Student: The target is S-adenosylmethionine decarboxylase proenzyme from the Parcubacteria group.

Target sequence: MHSKRFHNIFDFENRSASIGDREAMRNLVQKIADAVDMKILEGPIIAEGVQSNPGLSALAIIDFSHISIHTFTKYNEALVDVFSCKQYDRGRVLNVVKEALSTPETKIRQQEVWWG

Starting nanobody sequence: EVQLVESGGGLVQPGGSLRLSCTTSTSFFNNYLMGWYRQAPGKQRELVASIASRGFTNYADSMKGRFTISRDNARNTVFLEMNNLTTEDTAVYYCNALDVGLDDQIKSYWGQGTQVTVSS

A model of the two together, with the target as the first chain:
């Protein structure tokens, strides 16, 4: 039996502009980590996009897992990726990210990803 | 169905202040991200401010420092304190309740709007 992989991706169209600085991004990563009951071991590493693809990206290592968030200012999009070898409550994650990234015009797609 | 009732709009001179209120009909007020939006003639509706049940706020850049959003969860009411108003703030202001539930659907409810007019 292979190691278990729990991997959910949340794609936001017409996202909220509320995650506009490094502190807001860091706080969102922390809230996601809390929602999955895991500690941040490293990061988040936060970087700004290049001139042709502006936005903020964050990447964190959590216990047996990672969290990544990418915002795309040009298209008001966001991508949230939560991977873990330990099961977590997708609904709790979705609640946190909807609160941070949603407007009335937002559309969300989520996918559970299996690989290996 | 969530019903929202705005109040507090009106005519005000530049530099003046207004306080908007929005009361909701839901017994599940804590499940909603509450927000104020505005729409000036010929423009798209834009976020002014939003506030989560846990108190996290978000402001459009142009409103920071002048506007304050707050909520009273016991009374199912959200407020917008608007200070140092200018003619650029003239718009219809709408209350919105956005359901932050556990699914991937965005479901929200709008109030009828309240007119704010800033004119000398």
């Amino acid at each position: 039996m292979h190691s278990k992989r729990f991997h959910n991706i949340f794609d936001f169209e017409n996202r909220s502009a509320s995650i506009g600085d490094r502190e807001a991004m860091r706080n969102l990563v922390q809230k996601i980590a809390d929602a999955v009951d895991m500690k941040i071991l490293e990061g988040p590493i936060i970087a700004e996009g290049v001139q042709s693809n502006p936005g903020l990206s964050a990447l964190a290592i959590i216990d047996f897992s990672h969290i990544s968030i990418h915002t795309f200012t040009k298209y008001n999009e966001a991508l949230v990726d939560v991977f873990s070898c330990k099961q977590y409550d997708r609904g709790r994650v979705l609640n946190v990210v909807k609160e941070a990234l949603s407007t009335p015009e937002t559309k969300i797609r989520q996918q559970e990803v299996w690989w290996g | 169905e969530v019903q929202l009732v705005e109040s507090g709009g009106g005519l005000v001179q530049p530099g003046g202040s207004l306080r908007l209120s929005c009361t909701t009909s839901t017994s599940f007020f804590n499940n909603y991200l509450m927000g104020w939006y505005r729409q000036a003639p010929g423009k798209q509706r834009e976020l002014v401010a939003s506030i989560a049940s846990r108190g996290f706020t978000n402001y459009a850049d142009s409103m920071k420092g002048r506007f304050t959003i707050s909520r009273d969860n016991a009374r199912n009411t959200v407020f917008l304190e608007m200070n140092n108003l200018t003619t650029e703030d003239t718009a219809v202001y709408y209350c919105n309740a956005l359901d932050v539930g556990l699914d991937d659907q965005i479901k929200s409810y709008w109030g009828q709007g309240t007119q704010v007019t800033v004119s000398s």

Tutor: All structures and effects on binding here are computed predictions, with no measurements behind them.

Student: Numbering sequentially along each chain, what comes of the binder swaps S53→L and D103→Y?

Tutor: The pair is predicted to be very harmful. In the parent, the best design so far, S53 in CDR2 only grazes target E99, while D103 in CDR3 makes a salt bridge and a backbone hydrogen bond with target K98. Tyrosine removes that negative charge, a plausible cost, but the variant cannot be placed reliably on the target, and neither swap is isolated.

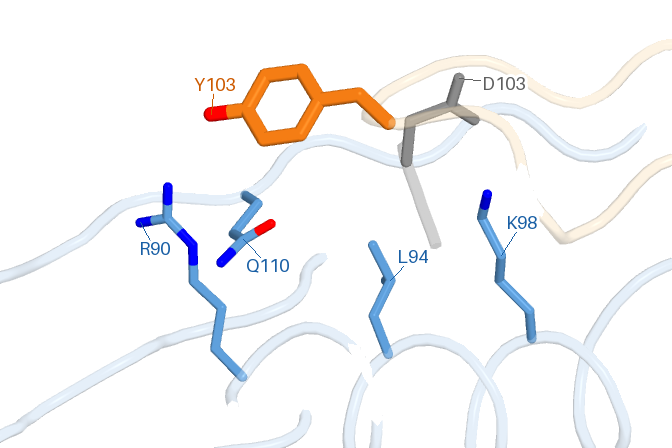
Binder swap D103→Y, with the old side chain gray, the new one orange, and target R90, L94, K98 and Q110 blue. The close-ups each come from a single predicted structure, whose polar contacts are dashed; the text follows the consensus of the predictions, so the two can differ.

Student: What about D99→Y with G101→F?

Tutor: The calculation strongly disfavors them. Both CDR3 positions originally form backbone hydrogen bonds with target K98. Two aromatic rings may crowd the loop or change the shape those bonds need, though the new binding geometry is too uncertain to tell.

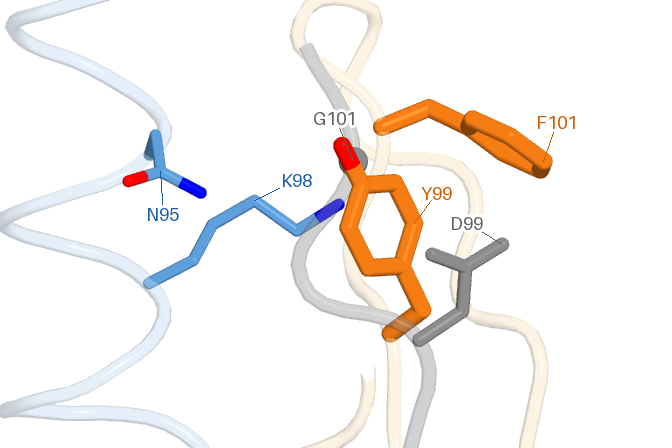
Binder swaps D99→Y and G101→F, laid onto the parent's pose, near target N95 and K98.

Student: How does the step with N30→R and I106→L fare?

Tutor: It is predicted to bind far worse, and no dependable arrangement emerges. Binder N30 in CDR1 has no lasting target contact, whereas I106 in CDR3 rests against target P104, T106 and I108. Leucine is similarly hydrophobic but branches farther from the backbone, which may alter that fit.

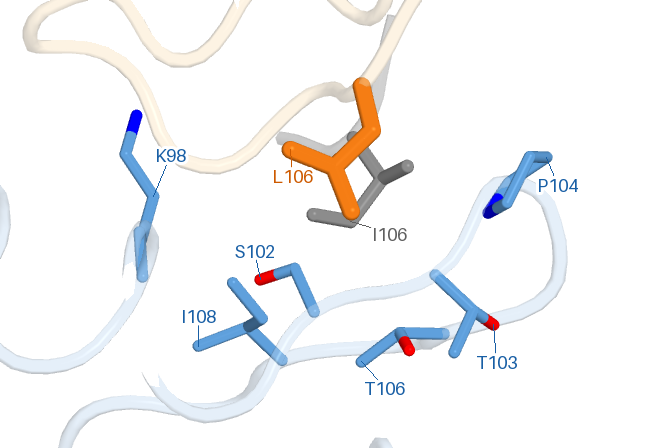
Binder swap I106→L, with target residues including P104, T106 and I108.

Student: And R54→H, N58→H, V100→Q and I106→L together?

Tutor: That set is far inferior by the score. In the parent's CDR2, R54 forms a salt bridge with target E99, and N58 hydrogen-bonds to target S16 and lies against S18. Binder V100 in CDR3 sits against target K98 and E99, with a backbone hydrogen bond to N95. Several contact points change at once, and without a trustworthy complex the blame cannot be divided.

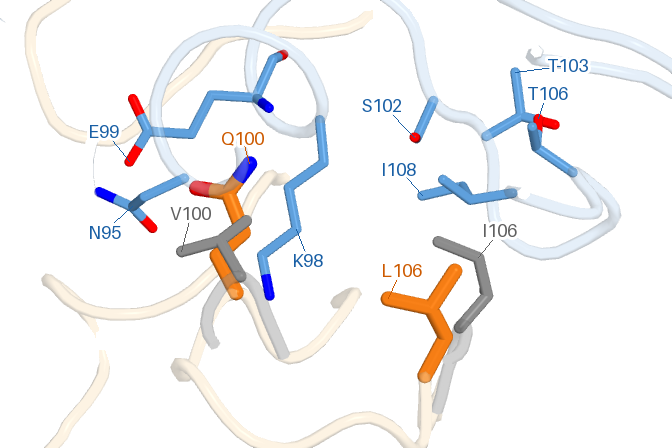
Binder swaps I106→L and V100→Q, with target residues including N95, K98, E99, T106 and I108.

Student: What does I106→L do alone?

Tutor: It is predicted to be deleterious, though less severely than those combinations. Isoleucine's contacts with target P104, T106 and I108 give way to an uncertain placement. In this parent, side-chain shape appears to matter beyond hydrophobicity.

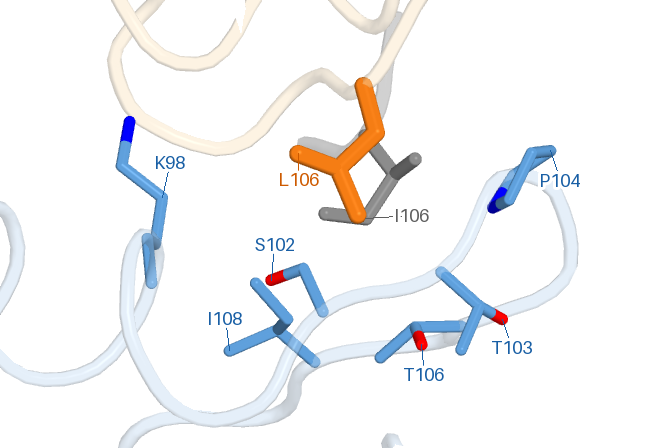
Binder swap I106→L beside target K98, S102, T103, P104, T106 and I108.

Student: How about S53→T, G101→L and D104→S?

Tutor: They are heavily disfavored by the calculation, so the starting design remains the parent. There, S53 skims target E99, G101 has its backbone bond to target K98, and D104 in CDR3 leans on target I108. Leucine may be too bulky or stiff for the glycine's place, but the altered contacts cannot be read reliably.

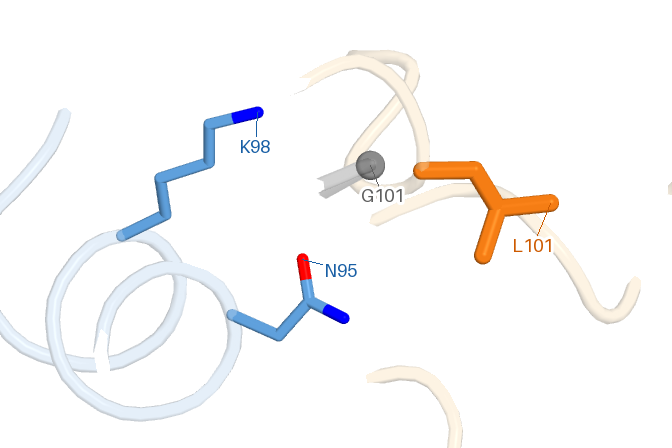
Binder swap G101→L near target N95 and K98.

Student: What happens with T57→I?

Tutor: This swap is predicted to be helpful and joins the parent. Neither threonine nor isoleucine at this CDR2 position touches the target consistently, so the contacts do not explain the gain.

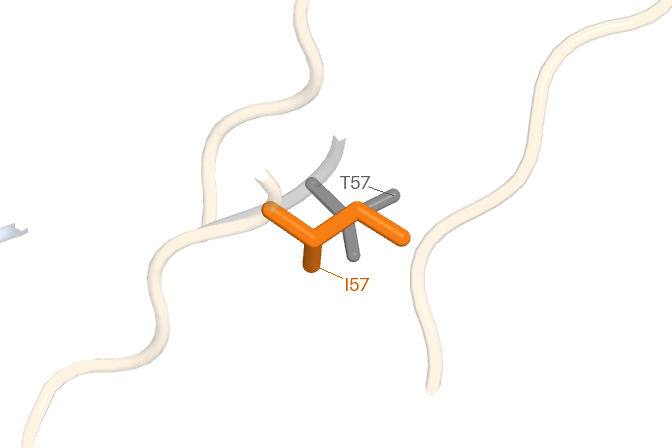
Binder swap T57→I, with no target residue close enough to be drawn.

Student: What follows from A52→G, Q105→S and I106→L?

Tutor: The combination is predicted to be roughly neutral and is not kept. Binder A52 in CDR2 presses on target E99, which glycine hardly reaches. In CDR3, S105 lacks glutamine's backbone bond to target K98, and L106 keeps target T106 and I108 but leaves P104. Elsewhere, binder R54, F56 and N96 gain contacts with target N95, V96 and P104 respectively, while others vanish, including the backbone bond from binder V100 to target N95. Gains and losses may cancel.

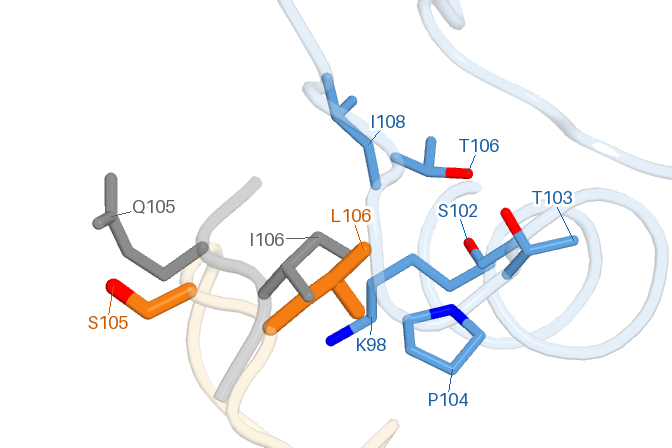
Binder swaps I106→L and Q105→S, with target residues including K98, P104, T106 and I108.

Student: And D104→T with I106→F?

Tutor: This variant is predicted to bind much worse. In the parent, D104 touches target I108 and Q110, and I106 covers target P104, T106 and I108. A phenyl ring might be too large for that patch, but the placement is unreliable and the swaps arrive together.

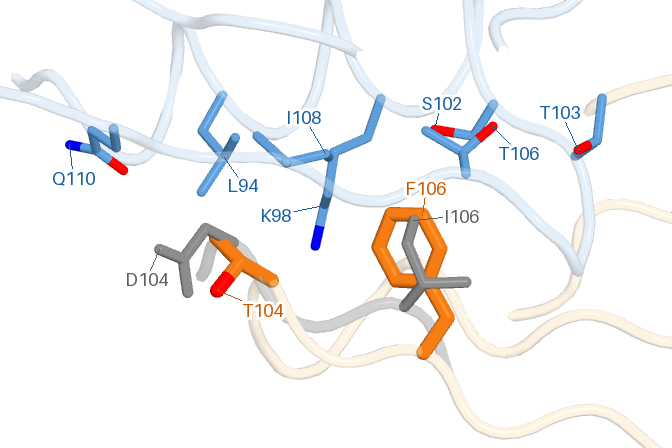
Binder swaps I106→F and D104→T, with target residues including T106, I108 and Q110.

Student: What about S53→Y, V100→I, D104→T and I106→L?

Tutor: This step is superior by the score, and all four swaps enter the parent. Binder Y53 gives up the hydrogen bond that serine by now makes to target E99. Binder I100 still touches target E99, adds packing against K98, and shifts its backbone bond from target N95 to K98. Its extra carbon may suit the hydrocarbon stems of those charged residues. Binder T104 keeps target I108 but loses Q110, and L106 keeps target T106 and I108 but loses P104.

Meanwhile, binder D103 moves its salt bridge from target K98 to R90, and binder Q105 loses its backbone bond to K98. No single swap can take the credit, and the effect of leucine at 106 seems to depend on the surrounding sequence.

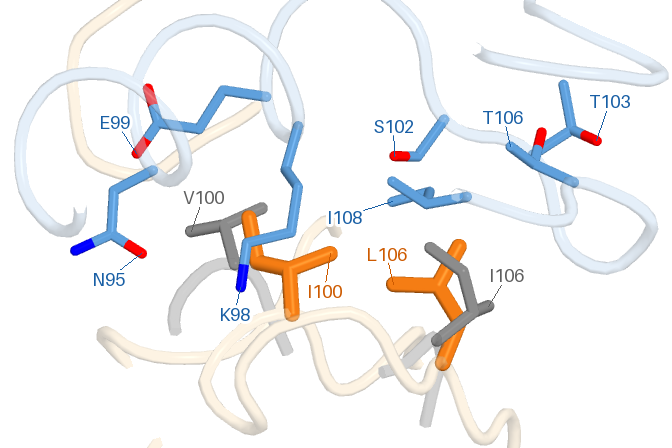
Binder swaps I106→L and V100→I, with target residues including N95, K98, E99, T106 and I108.

Student: How does I100→H compare with that parent?

Tutor: It is predicted to be highly deleterious. Histidine retains the backbone bond to target K98 and the packing against K98 and E99, although binder F56 loses its contact with E99. Those modest changes hardly explain so large a drop. Perhaps a polar ring fits here less well than an aliphatic chain.

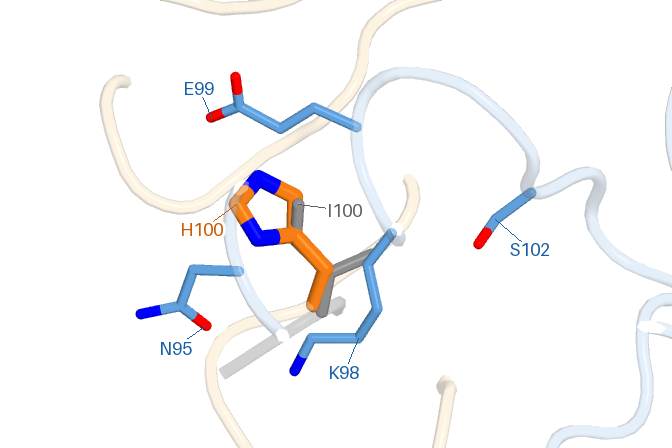
Binder swap I100→H beside target N95, K98, E99 and S102.

Student: What is the result of A52→P, G101→L and L102→F?

Tutor: By the score, it is far inferior. In the parent, A52 lies against target E99, G101 no longer has a persistent contact, and L102 in CDR3 just brushes target K98. Proline could distort CDR2, and the larger residues could crowd CDR3, but there is no credible complex to check either idea.

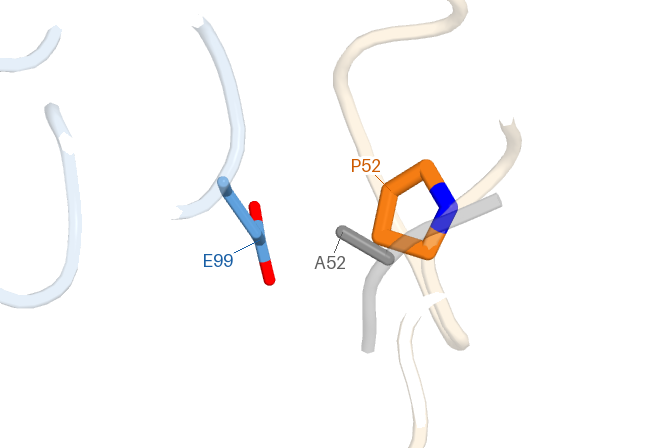
Binder swap A52→P next to target E99.

Student: And A52→H, N58→Q, G101→Q and L106→A?

Tutor: The calculation disfavors these by a wide margin and leaves the geometry unresolved. Although G101 has no stable partner, the parent's A52 meets target E99, its N58 engages target S16 and S18, and its L106 rests on target T106 and I108. Alanine is probably too short for that last patch, and histidine may be too big at 52, though any of the four could contribute.

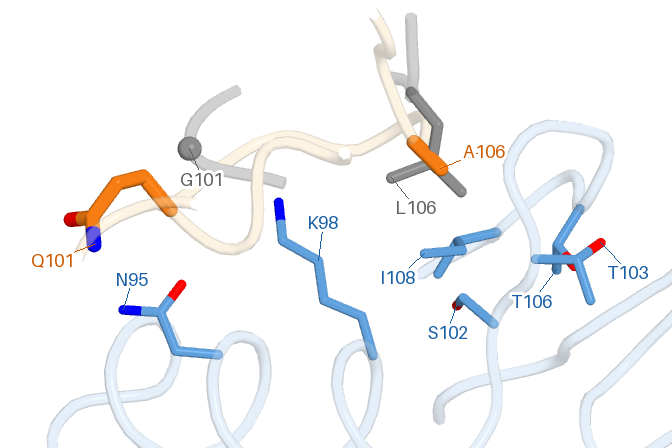
Binder swaps L106→A and G101→Q, with target residues including N95, K98, T106 and I108.

Student: What do N58→R, L102→N, T104→M and L106→I give?

Tutor: Together they are predicted to be harmful. Binder R58 trades asparagine's contacts with target S16 and S18 for a hydrogen bond to the backbone of target S102. Binder N102 only grazes target K98, as leucine does, M104 adds target Q110 to I108, and I106 has the same partners as leucine. Leaving S16 and S18 is a possible cause, but it is not isolated.

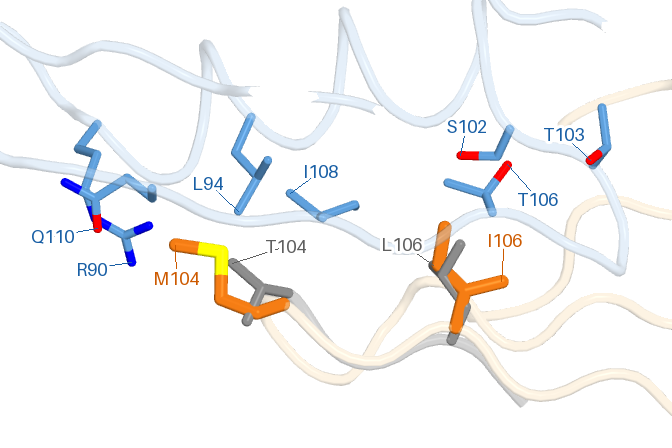
Binder swaps L106→I and T104→M, with target residues including T106, I108 and Q110.

Student: How do R54→S and G101→S turn out?

Tutor: The variant is predicted to bind better and becomes the parent. Binder R54 has by now lost its steady target contact, whereas the shorter serine hydrogen-bonds to target E99. Binder S101 lightly touches target K98, where glycine has no lasting contact. Binder N58 also redirects a hydrogen bond from target S16 to the backbone of E99. The new polar contacts may explain the gain, which belongs to the pair.

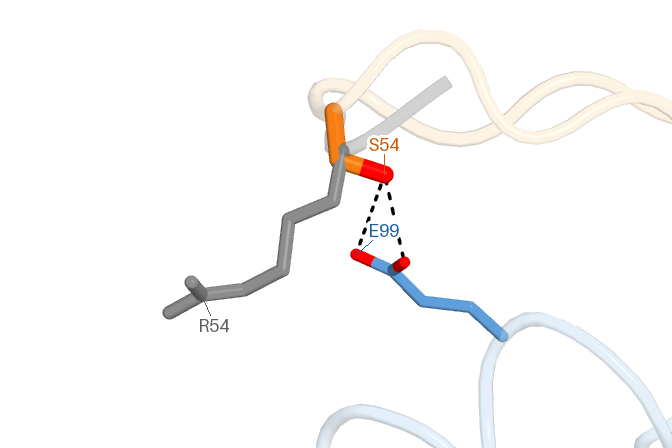
Binder swap R54→S next to target E99.

Student: What about N30→R, L33→I and L102→G?

Tutor: They are predicted to be beneficial and are all kept. In CDR1, R30 just reaches target E99, where asparagine has no regular contact, and I33 adds target E99 to leucine's contact with S102. Binder G102 replaces a glancing touch on target K98 with a backbone hydrogen bond, perhaps because glycine lets the loop bend closer. Elsewhere, binder S54 gains a backbone bond to target E99, binder F56 meets target L28, and binder N58 regains its hydrogen bond to target S16 while losing those to S18 and E99.

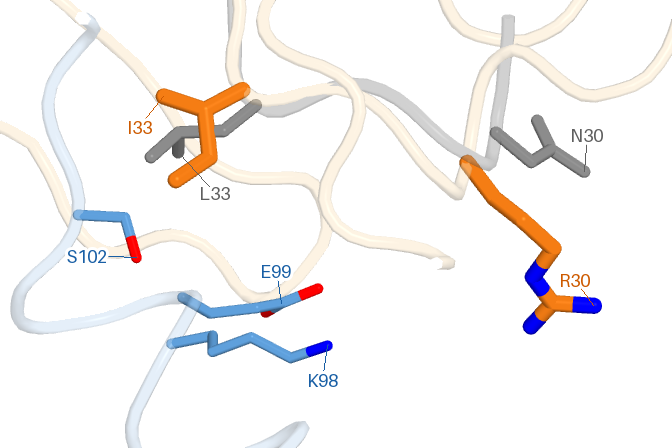
Binder swaps L33→I and N30→R near target K98, E99 and S102.

Student: Which design is best overall?

Tutor: The one from that step, which is predicted to bind far better than the start and has a confidently modelled interface. It carries N30→R, L33→I, S53→Y, R54→S, T57→I, V100→I, G101→S, L102→G, D104→T and I106→L.

Final sequence: EVQLVESGGGLVQPGGSLRLSCTTSTSFFRNYIMGWYRQAPGKQRELVASIAYSGFINYADSMKGRFTISRDNARNTVFLEMNNLTTEDTAVYYCNALDISGDTQLKSYWGQGTQVTVSS

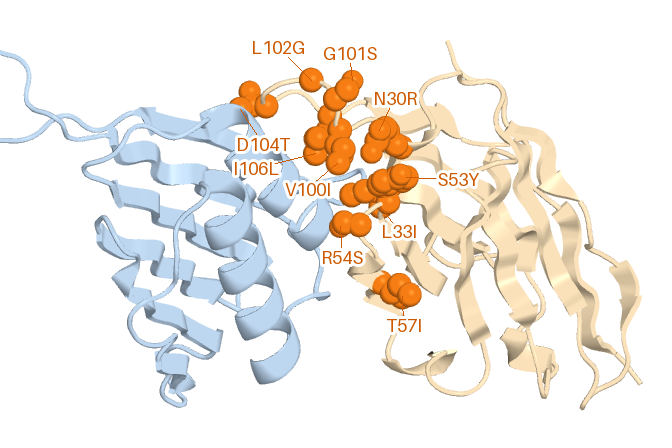
The final complex, with the target pale blue, the binder pale orange, and side chains that differ from the start as orange spheres.

Student: So what does this target want from a binder?

Tutor: The predictions favor a close fit around target K98 and E99. Binder I100, G102 and D103 make backbone hydrogen bonds with K98, and the acidic D103 also pairs with target R90. Around E99, the favored binder has aliphatic I33 and I100, small A52, hydrogen-bonding S54 and aromatic F56. Hydrophobic binder residues Y37, L98 and W110 cover target P104, binder T104 and L106 meet target I108, and the amide of binder N58 sits by target S16 and S18.

Histidine at binder position 100 is the clearest thing to avoid. Large residues at 101, proline or histidine at 52, replacements for N58 or D103, and phenylalanine or alanine at 106 appear only in disfavored combinations, so those warnings are less certain. At 106 the predictions favor isoleucine or leucine, depending on the rest of the binder.